Mutating a minibinder against a Pseudonocardiaceae acetyltransferase

The binder covers one helix of the target, the loops at either end of it, a further loop and part of a strand. This surface mixes charged side chains with aromatic and small nonpolar ones. The target is a ribosomal protein N-acetylase from Pseudonocardiaceae, possibly just one domain of it, and the binder has 74 residues. All structures and binding outcomes here are computed, not measured.

Target: MEPVEINAGTYYLRSLRADELLDDRPRLLAAFADPVHRRFVPHYVVSTVEAATAYVEGRAREWIRDERCSWAVAEPTTGELLGEVGLKRLDLDAGTAEAAVWVHPAERGRGIAATALAAALRFGFGALGLRHVDYRHDAANHPSEAVARKCGFTLVDAAGSEQRWRLASDGDA

Starting binder: MKIETADQIVEILREAYGENFTPEKEKAVREEFAYMEKLAEYEKKHGLYASDFKLGVDPEDLFYKITKAMKRLR

In silico complex, binder last:
Amino acid sequence: MEPVEINAGTYYLRSLRADELLDDRPRLLAAFADPVHRRFVPHYVVSTVEAATAYVEGRAREWIRDERCSWAVAEPTTGELLGEVGLKRLDLDAGTAEAAVWVHPAERGRGIAATALAAALRFGFGALGLRHVDYRHDAANHPSEAVARKCGFTLVDAAGSEQRWRLASDGDA
Amino acid sequence: MKIETADQIVEILREAYGENFTPEKEKAVREEFAYMEKLAEYEKKHGLYASDFKLGVDPEDLFYKITKAMKRLR
């Protein structure tokens, strides 16, 4: 599908960009240099401009392939990247996805994650017709637990090193 | 388990799906695997570590992508 921009109230959700007018790569490099960020977002190593470019390109490709809806969480006045939110492992036939969110290290503790995730979830349930969305995080990631609770997720598994949460659409029995 | 070839995936899927694993679904699986291999090479070349595995680290992600490619066929 083509990317969609979302008004998230205090923030706005846009595609990740790496162009002359708006370049997310400096903020991506700074975020992935932070030890706490790397601990809880371990899948990617984004340490060069080339890697940051490939990261942005990968997010765009995932939209087109219906694999992941990804947004930069942006400051409305500057367009600056404050974080990223996504609906990954997208399965439009089953009506399922997995939520993912991170906040730039410099922007933590401002309630950005919960606000951005709530907007992405409204898009997932309203525009995509998803039946439920899962959310997983490292059990030691207590801020992510708070985000799950604030967004209305129900804890479904906490037996291992990860906690798993689920949010169903209102019409789901 | 380490998955390195399309033949390994195809064998797992034949066992799991039996007669429902049609030649058309096998073709789609092999094409998606080839696409994933090229993507992993590109990402590794640019220093974006997707994984230490050839196609990404997570068997769940691998089977998600492969199964999705088959679900487009009826």
């Amino acid at each position: 599908m083509e990317p969609v921009e979302i008004n998230a109230g205090t923030y706005y959700l846009r595609s990740l960009r790496a162009d002359e007018l708006l370049d997310d790569r400096p903020r991506l490099l700074a975020a992935f240099a932070d030890p706490v960020h790397r601990r809880f977002v371990p899948h990617y190593v984004v340490s060069t401009v080339e890697a940051a470019t490939a990261y942005v390109e990968g997010r765009a490709r995932e939209w087109i392939r219906d694999e992941r809806c990804s947004w930069a969480v942006a400051e409305p006045t500057t367009g600056e990247l404050l974080g990223e939110v996504g609906l990954k492992r997208l399965d439009l036939d089953a009506g399922t996805a997995e939520a993912a969110v991170w906040v730039h290290p410099a922007e933590r503790g401002r309630g950005i994650a919960a606000t951005a995730l709530a907007a992405a979830l409204r898009f997932g349930f309203g525009a995509l017709g998803l039946r439920h969305v899962d959310y997983r995080h490292d059990a030691a990631n207590h801020p992510s637990e708070a985000v799950a609770r604030k967004c209305g997720f129900t804890l479904v598994d906490a037996a291992g090193s990860e906690q798993r949460w689920r949010l169903a659409s209102d019409g789901d029995a | 388990m380490k998955i390195e070839t399309a033949d390994q995936i195809v064998e797992i899927l034949r066992e799991a799906y039996g007669e429902n694993f049609t030649p058309e679904k096998e073709k789609a699986v092999r094409e998606e695997f080839a696409y994933m291999e090229k993507l992993a090479e590109y990402e590794k070349k640019h220093g974006l570590y997707a994984s230490d595995f050839k196609l990404g680290v997570d068997p769940e992600d691998l089977f998600y992508k492969i199964t999705k490619a088959m679900k487009r066929l009826r």

Mutations always refer to the binder. Each mutant is made from, and compared with, the best design so far.

1. Q: Is E43I predicted to bind better, worse or the same? A: Far worse. The binder's E43, in helix 2, forms a salt bridge with the target's R61, and the mutant cannot be placed reliably on the target. Isoleucine has no charge to offer arginine, which probably explains the loss.

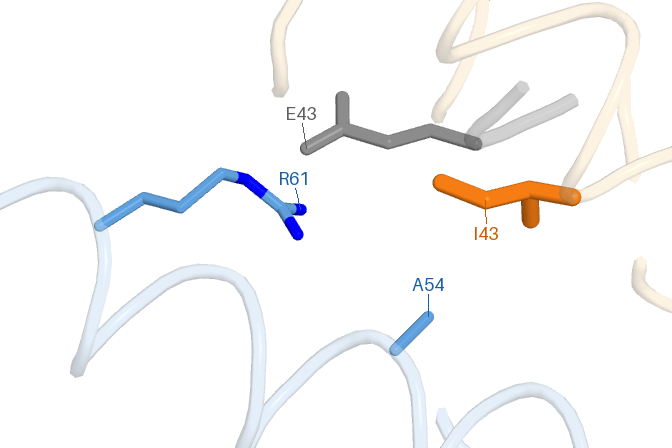
E43I near target A54 and R61, with the old side chain gray, the new one orange and target residues blue. These views use one predicted model apiece and draw its polar contacts as dashes; only those that persist from model to model count as bonds in the text.

2. Q: Is the predicted effect of E32N+Y64F on affinity positive, negative or null? A: Strongly negative, with no dependable binding arrangement. The binder's E32, in helix 2, pairs with target R65. Its Y64, in helix 3, rests against target R89 and L90 and hydrogen-bonds to the L90 backbone. The mutant gives up both a charge and a hydroxyl, and either could matter.

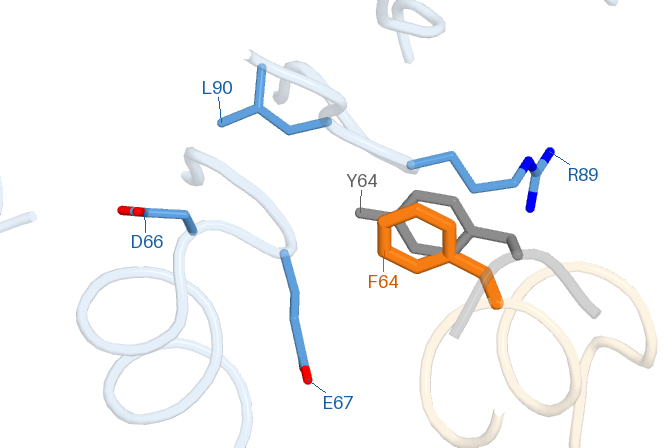
Y64F with target D66, E67, R89 and L90.

3. Q: Would E32F be a stronger or a weaker candidate? A: Much weaker, the prediction suggests, and its placement is uncertain. Phenylalanine removes the binder's negative charge near target E67, but cannot form the salt bridge to target R65. The attraction seems to outweigh the repulsion.

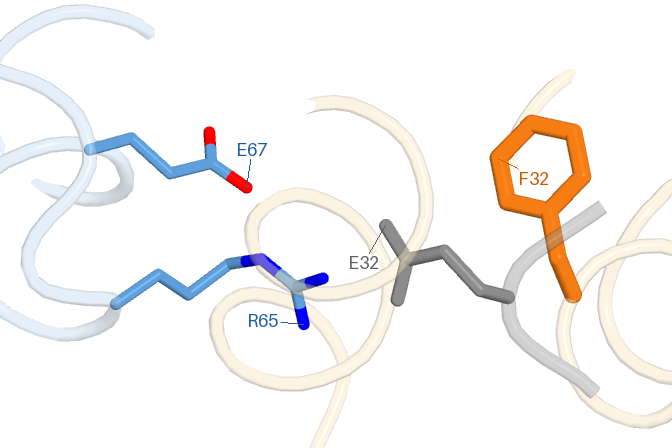
E32F laid onto the earlier design's pose, beside target R65 and E67.

4. Q: Is L48K+K68F expected to bind less well? A: Yes, far weaker binding is predicted, and no clear pose emerges. The binder's loop residue L48 nestles against target Y44, A54 and Y55, a largely nonpolar patch likely to disfavor lysine. Its K68, in helix 3, hydrogen-bonds to the backbone of target R65 and D66, which a phenyl ring cannot do. The blame cannot be divided.

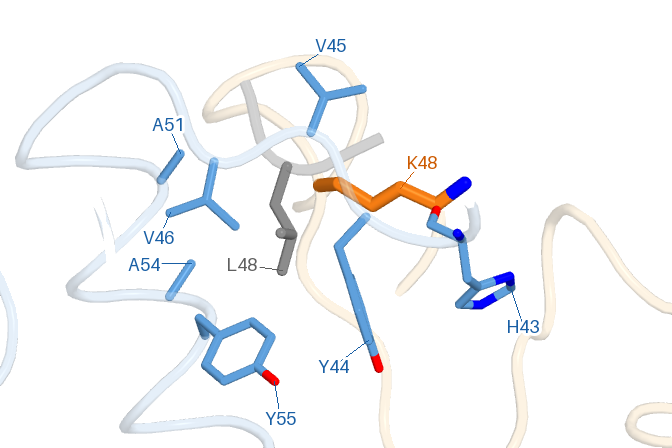
L48K laid onto the earlier design's pose, among target residues including Y44, A54 and Y55.

5. Q: E60S+Y64F: keep or toss? A: Toss; predicted binding worsens. In binder helix 3, serine trades E60's salt bridge with target R136 for a hydrogen bond to target R89. F64 touches target R89, L90 and D91 but loses tyrosine's bond to the L90 backbone. The binder's K68 picks up that backbone and releases that of target R65.

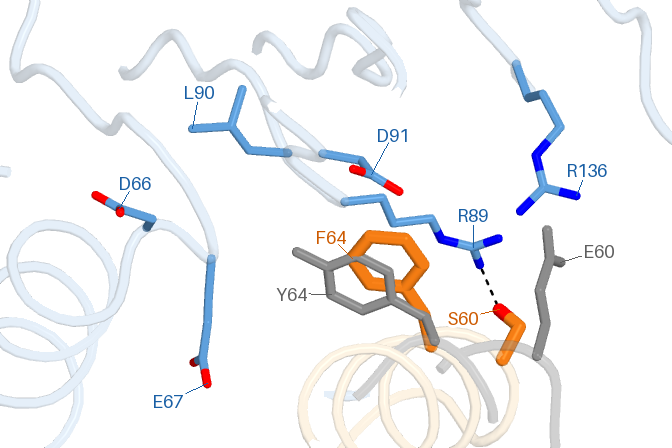
E60S+Y64F with target residues including R89, L90, D91 and R136.

6. Q: Is Y42F+Y64L expected to be better, worse or the same? A: Far worse, with no trustworthy model of the complex. Both binder tyrosines lose their hydrogen bonds: Y42, in helix 2, to target E57, and Y64 to the target's L90 backbone. Leucine also removes the flat ring lying against target R89. Either mutation could be responsible.

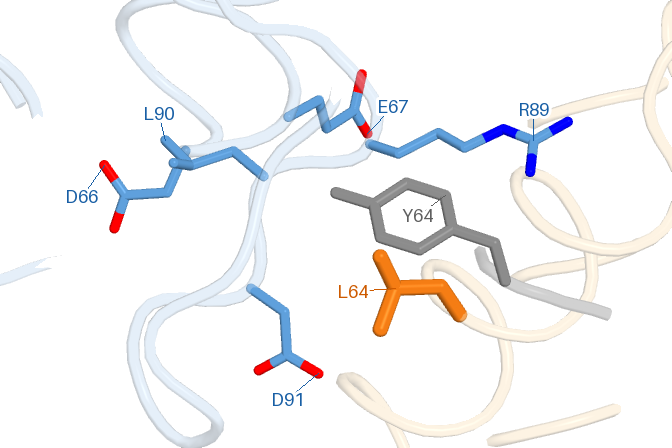
Y64L with target D66, E67, R89, L90 and D91.

7. Q: What is the predicted effect of E60S alone on affinity? A: About null, so it is not adopted. Serine again swaps the bridge with target R136 for a hydrogen bond to target R89. The binder's D58 loses its bridge to R89, while its K68 gains a bond to the target's L90 backbone. These exchanges appear to balance, pointing to Y64F as the likely liability in mutant 5.

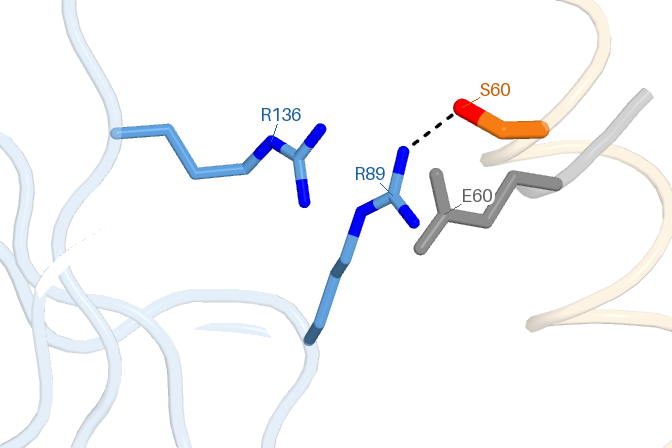
E60S with target R89 and R136.

8. Q: Would E32Y make a stronger or a weaker candidate? A: Much weaker, by prediction, and it finds no settled position. Tyrosine adds a hydroxyl to the ring tried in mutant 3, but apparently that is no substitute for a carboxylate facing target R65.

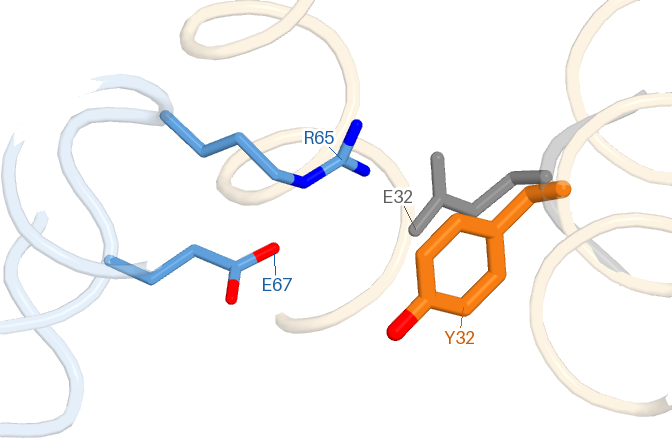
E32Y laid onto the earlier design's pose, beside target R65 and E67.

9. Q: Is H46R+K68R expected to bind less well? A: No; better binding is predicted, and both mutations are carried forward. In binder helix 2, R46 keeps histidine's contact with target E50 and backbone bond to A51, and adds contact with A54 and salt bridges to E50 and E57. R68 keeps the bond to the target's R65 backbone, leaves D66 and pairs with E67, despite R65's nearby positive charge. Binder D58 now touches target H43, while binder Y35 and Y42 lose hydrogen bonds to target R61 and E57. Long cationic side chains plausibly suit these glutamates, though neither arginine is tested alone.

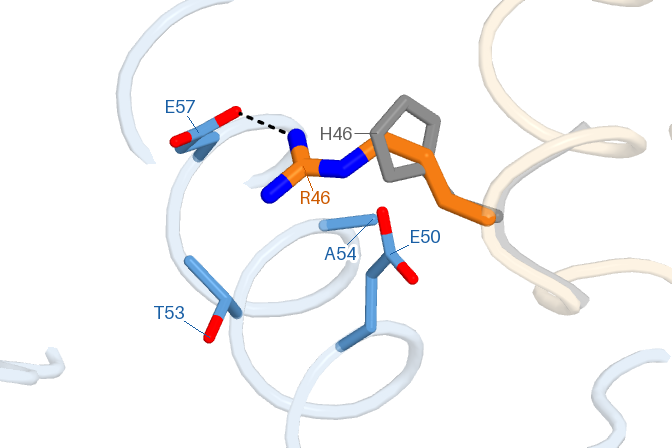
H46R with target E50, T53, A54 and E57.

10. Q: E32S+E60D: keep or toss? A: Toss; predicted binding worsens greatly, and the pose becomes unreliable. Serine removes the binder's charge opposite target R65. Aspartate shortens the binder's E60, which in the best design so far bridges both target R89 and R136. Earlier results at position 32 make serine the suspect.

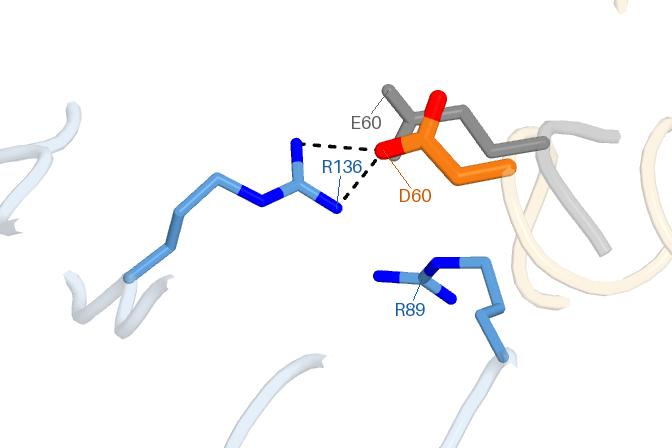
E60D with target R89 and R136.

11. Q: Is E32R predicted to be better, worse or the same? A: Far worse, with no convincing placement. Arginine might have paired with target E67, but it puts a positive charge where the binder's glutamate paired with target R65. This spot seems to need an acid.

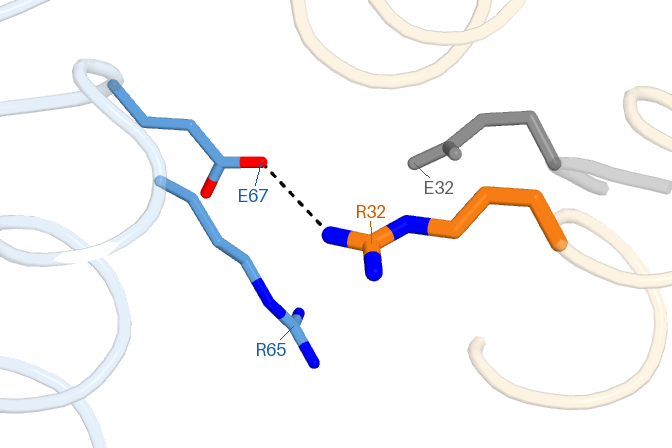
E32R with target R65 and E67.

12. Q: Is the computed effect of E60D on affinity positive, negative or null? A: Positive, and it is carried forward. The binder's D60 keeps the salt bridge to target R136 and drops the one to R89. A shorter acid may hold its partner with less flexibility, but the contacts alone do not explain the gain. The result further implicates E32S in mutant 10.

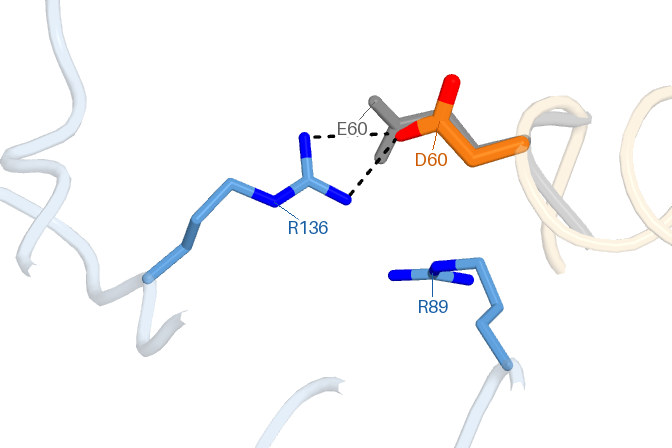
E60D with target R89 and R136.

13. Q: Would Y49F be a stronger or a weaker candidate? A: Weaker, according to the prediction. The binder's loop residue Y49 lies against target Y44. Phenylalanine keeps that contact and adds target H43, so the contacts leave the decline unexplained.

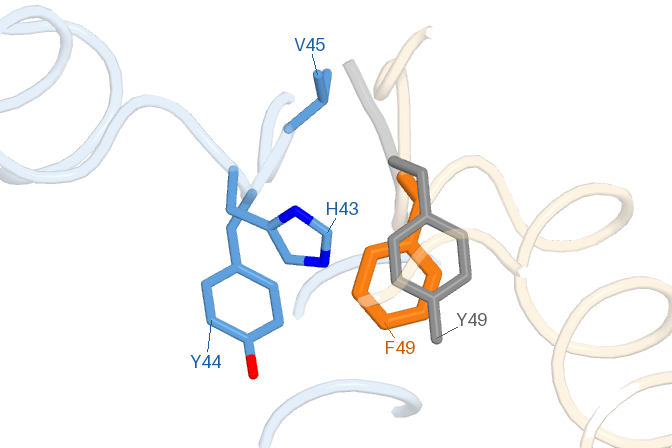
Y49F with target H43, Y44 and V45.

14. Q: Is E32V+L39A expected to bind less well? A: Yes, far weaker binding is predicted. Binder E32 paired with target R65 and L39 leaned on target R61, but neither replacement stays in contact. The binder's Y35 also comes away from R65. Helix 2 seems to lose much of its hold on these arginines, though the two mutations' shares are unknown.

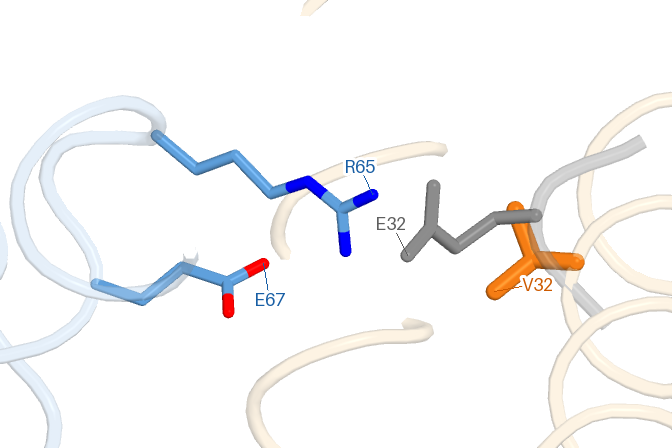
E32V with target R65 and E67.

15. Q: Y49F+V57E: keep or toss? A: Keep both; predicted binding improves. F49 again meets target H43 and Y44. The binder's loop residue V57 had no lasting target contact, and its glutamate replacement only grazes H43. Binder D58 and D61 lose their salt bridges to target R89. Since Y49F alone fares worse, V57E appears to make the difference in this pairing, for reasons the contacts do not reveal.

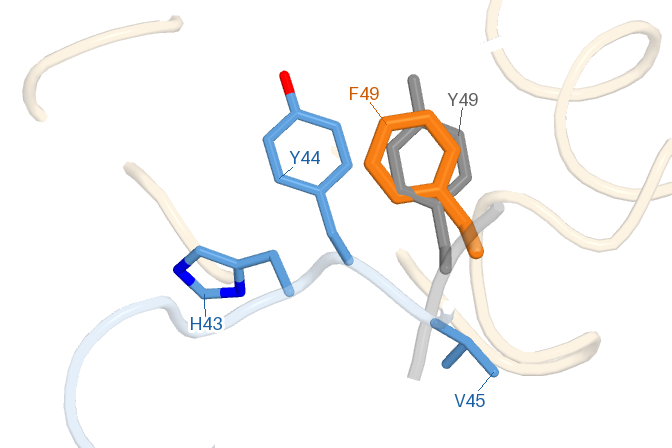
Y49F with target H43, Y44 and V45.

16. Q: Is D61I+R68E expected to be better, worse or the same? A: Far worse, and no reliable complex is found. The binder's D61, in helix 3, only brushes target R89, whereas its R68 bonds to the target's R65 backbone and pairs with E67. Glutamate there would face target D66 and E67, making repulsion a plausible cause, but D61I may contribute.

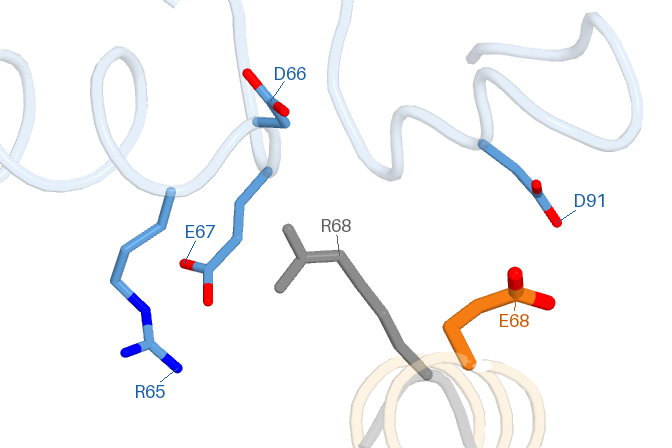
R68E laid onto the earlier design's pose, near target R65, D66, E67 and D91.

17. Q: What is the predicted effect of L48M on affinity? A: Strongly negative. Like leucine, methionine touches target Y44, A54 and Y55 and keeps a backbone hydrogen bond to V45. Binder D61 regains its bridge to target R89, and binder D58 leaves target H43. These shifts hardly explain so large a drop; perhaps branched leucine fits the patch more snugly.

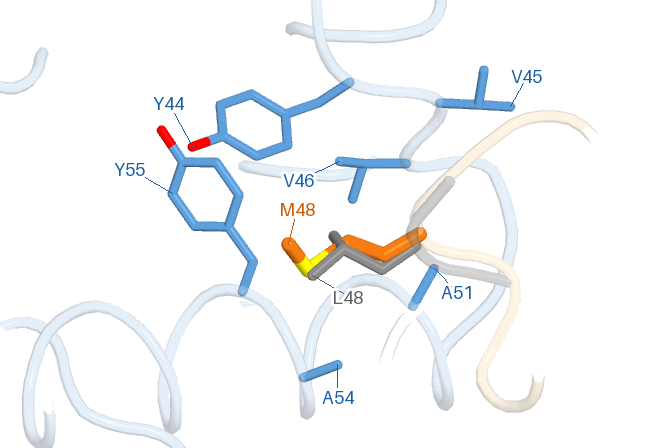
L48M among target residues including Y44, V45, A54 and Y55.

The best design overall is mutant 15, carrying H46R+Y49F+V57E+E60D+K68R. It is predicted to bind far better than the starting design, with a confidently modelled interface.

Final binder: MKIETADQIVEILREAYGENFTPEKEKAVREEFAYMEKLAEYEKKRGLFASDFKLGEDPDDLFYKITRAMKRLR

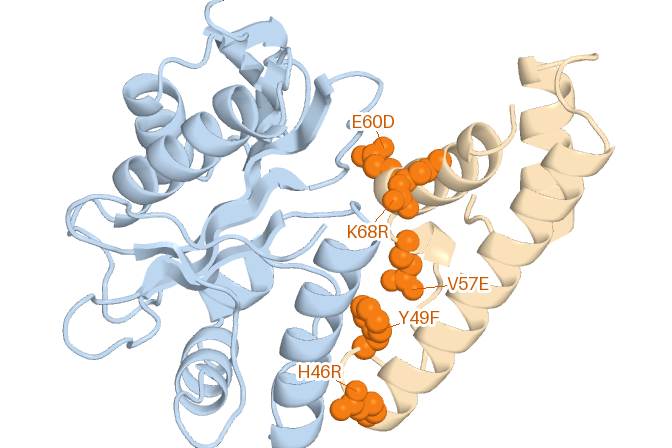
The whole final complex, with the target pale blue, the binder pale orange and side chains that differ from the start as orange spheres.

What does this target want? The predictions favor matching its charges: glutamates at binder positions 32 and 43 for target R65 and R61, with Y35 and L39 resting against those arginines. They favor arginines at binder 46 and 68, tested together, facing target E50, E57 and E67. At binder 60, aspartate opposite target R136 does best, though serine is tolerated in the starting design. They also favor leucine at binder 48 on the target's Y44, A54 and Y55 patch, and tyrosine at 64, whose ring and hydroxyl suit target R89 and the L90 backbone. Phenylalanine at binder 49 is favored only alongside glutamate at 57.

The predictions argue against removing the acids at binder 32 or 43 and against even methionine at 48. Less certainly, since these come from paired mutations, they disfavor losing the hydroxyl at 64 or the positive charge at 68.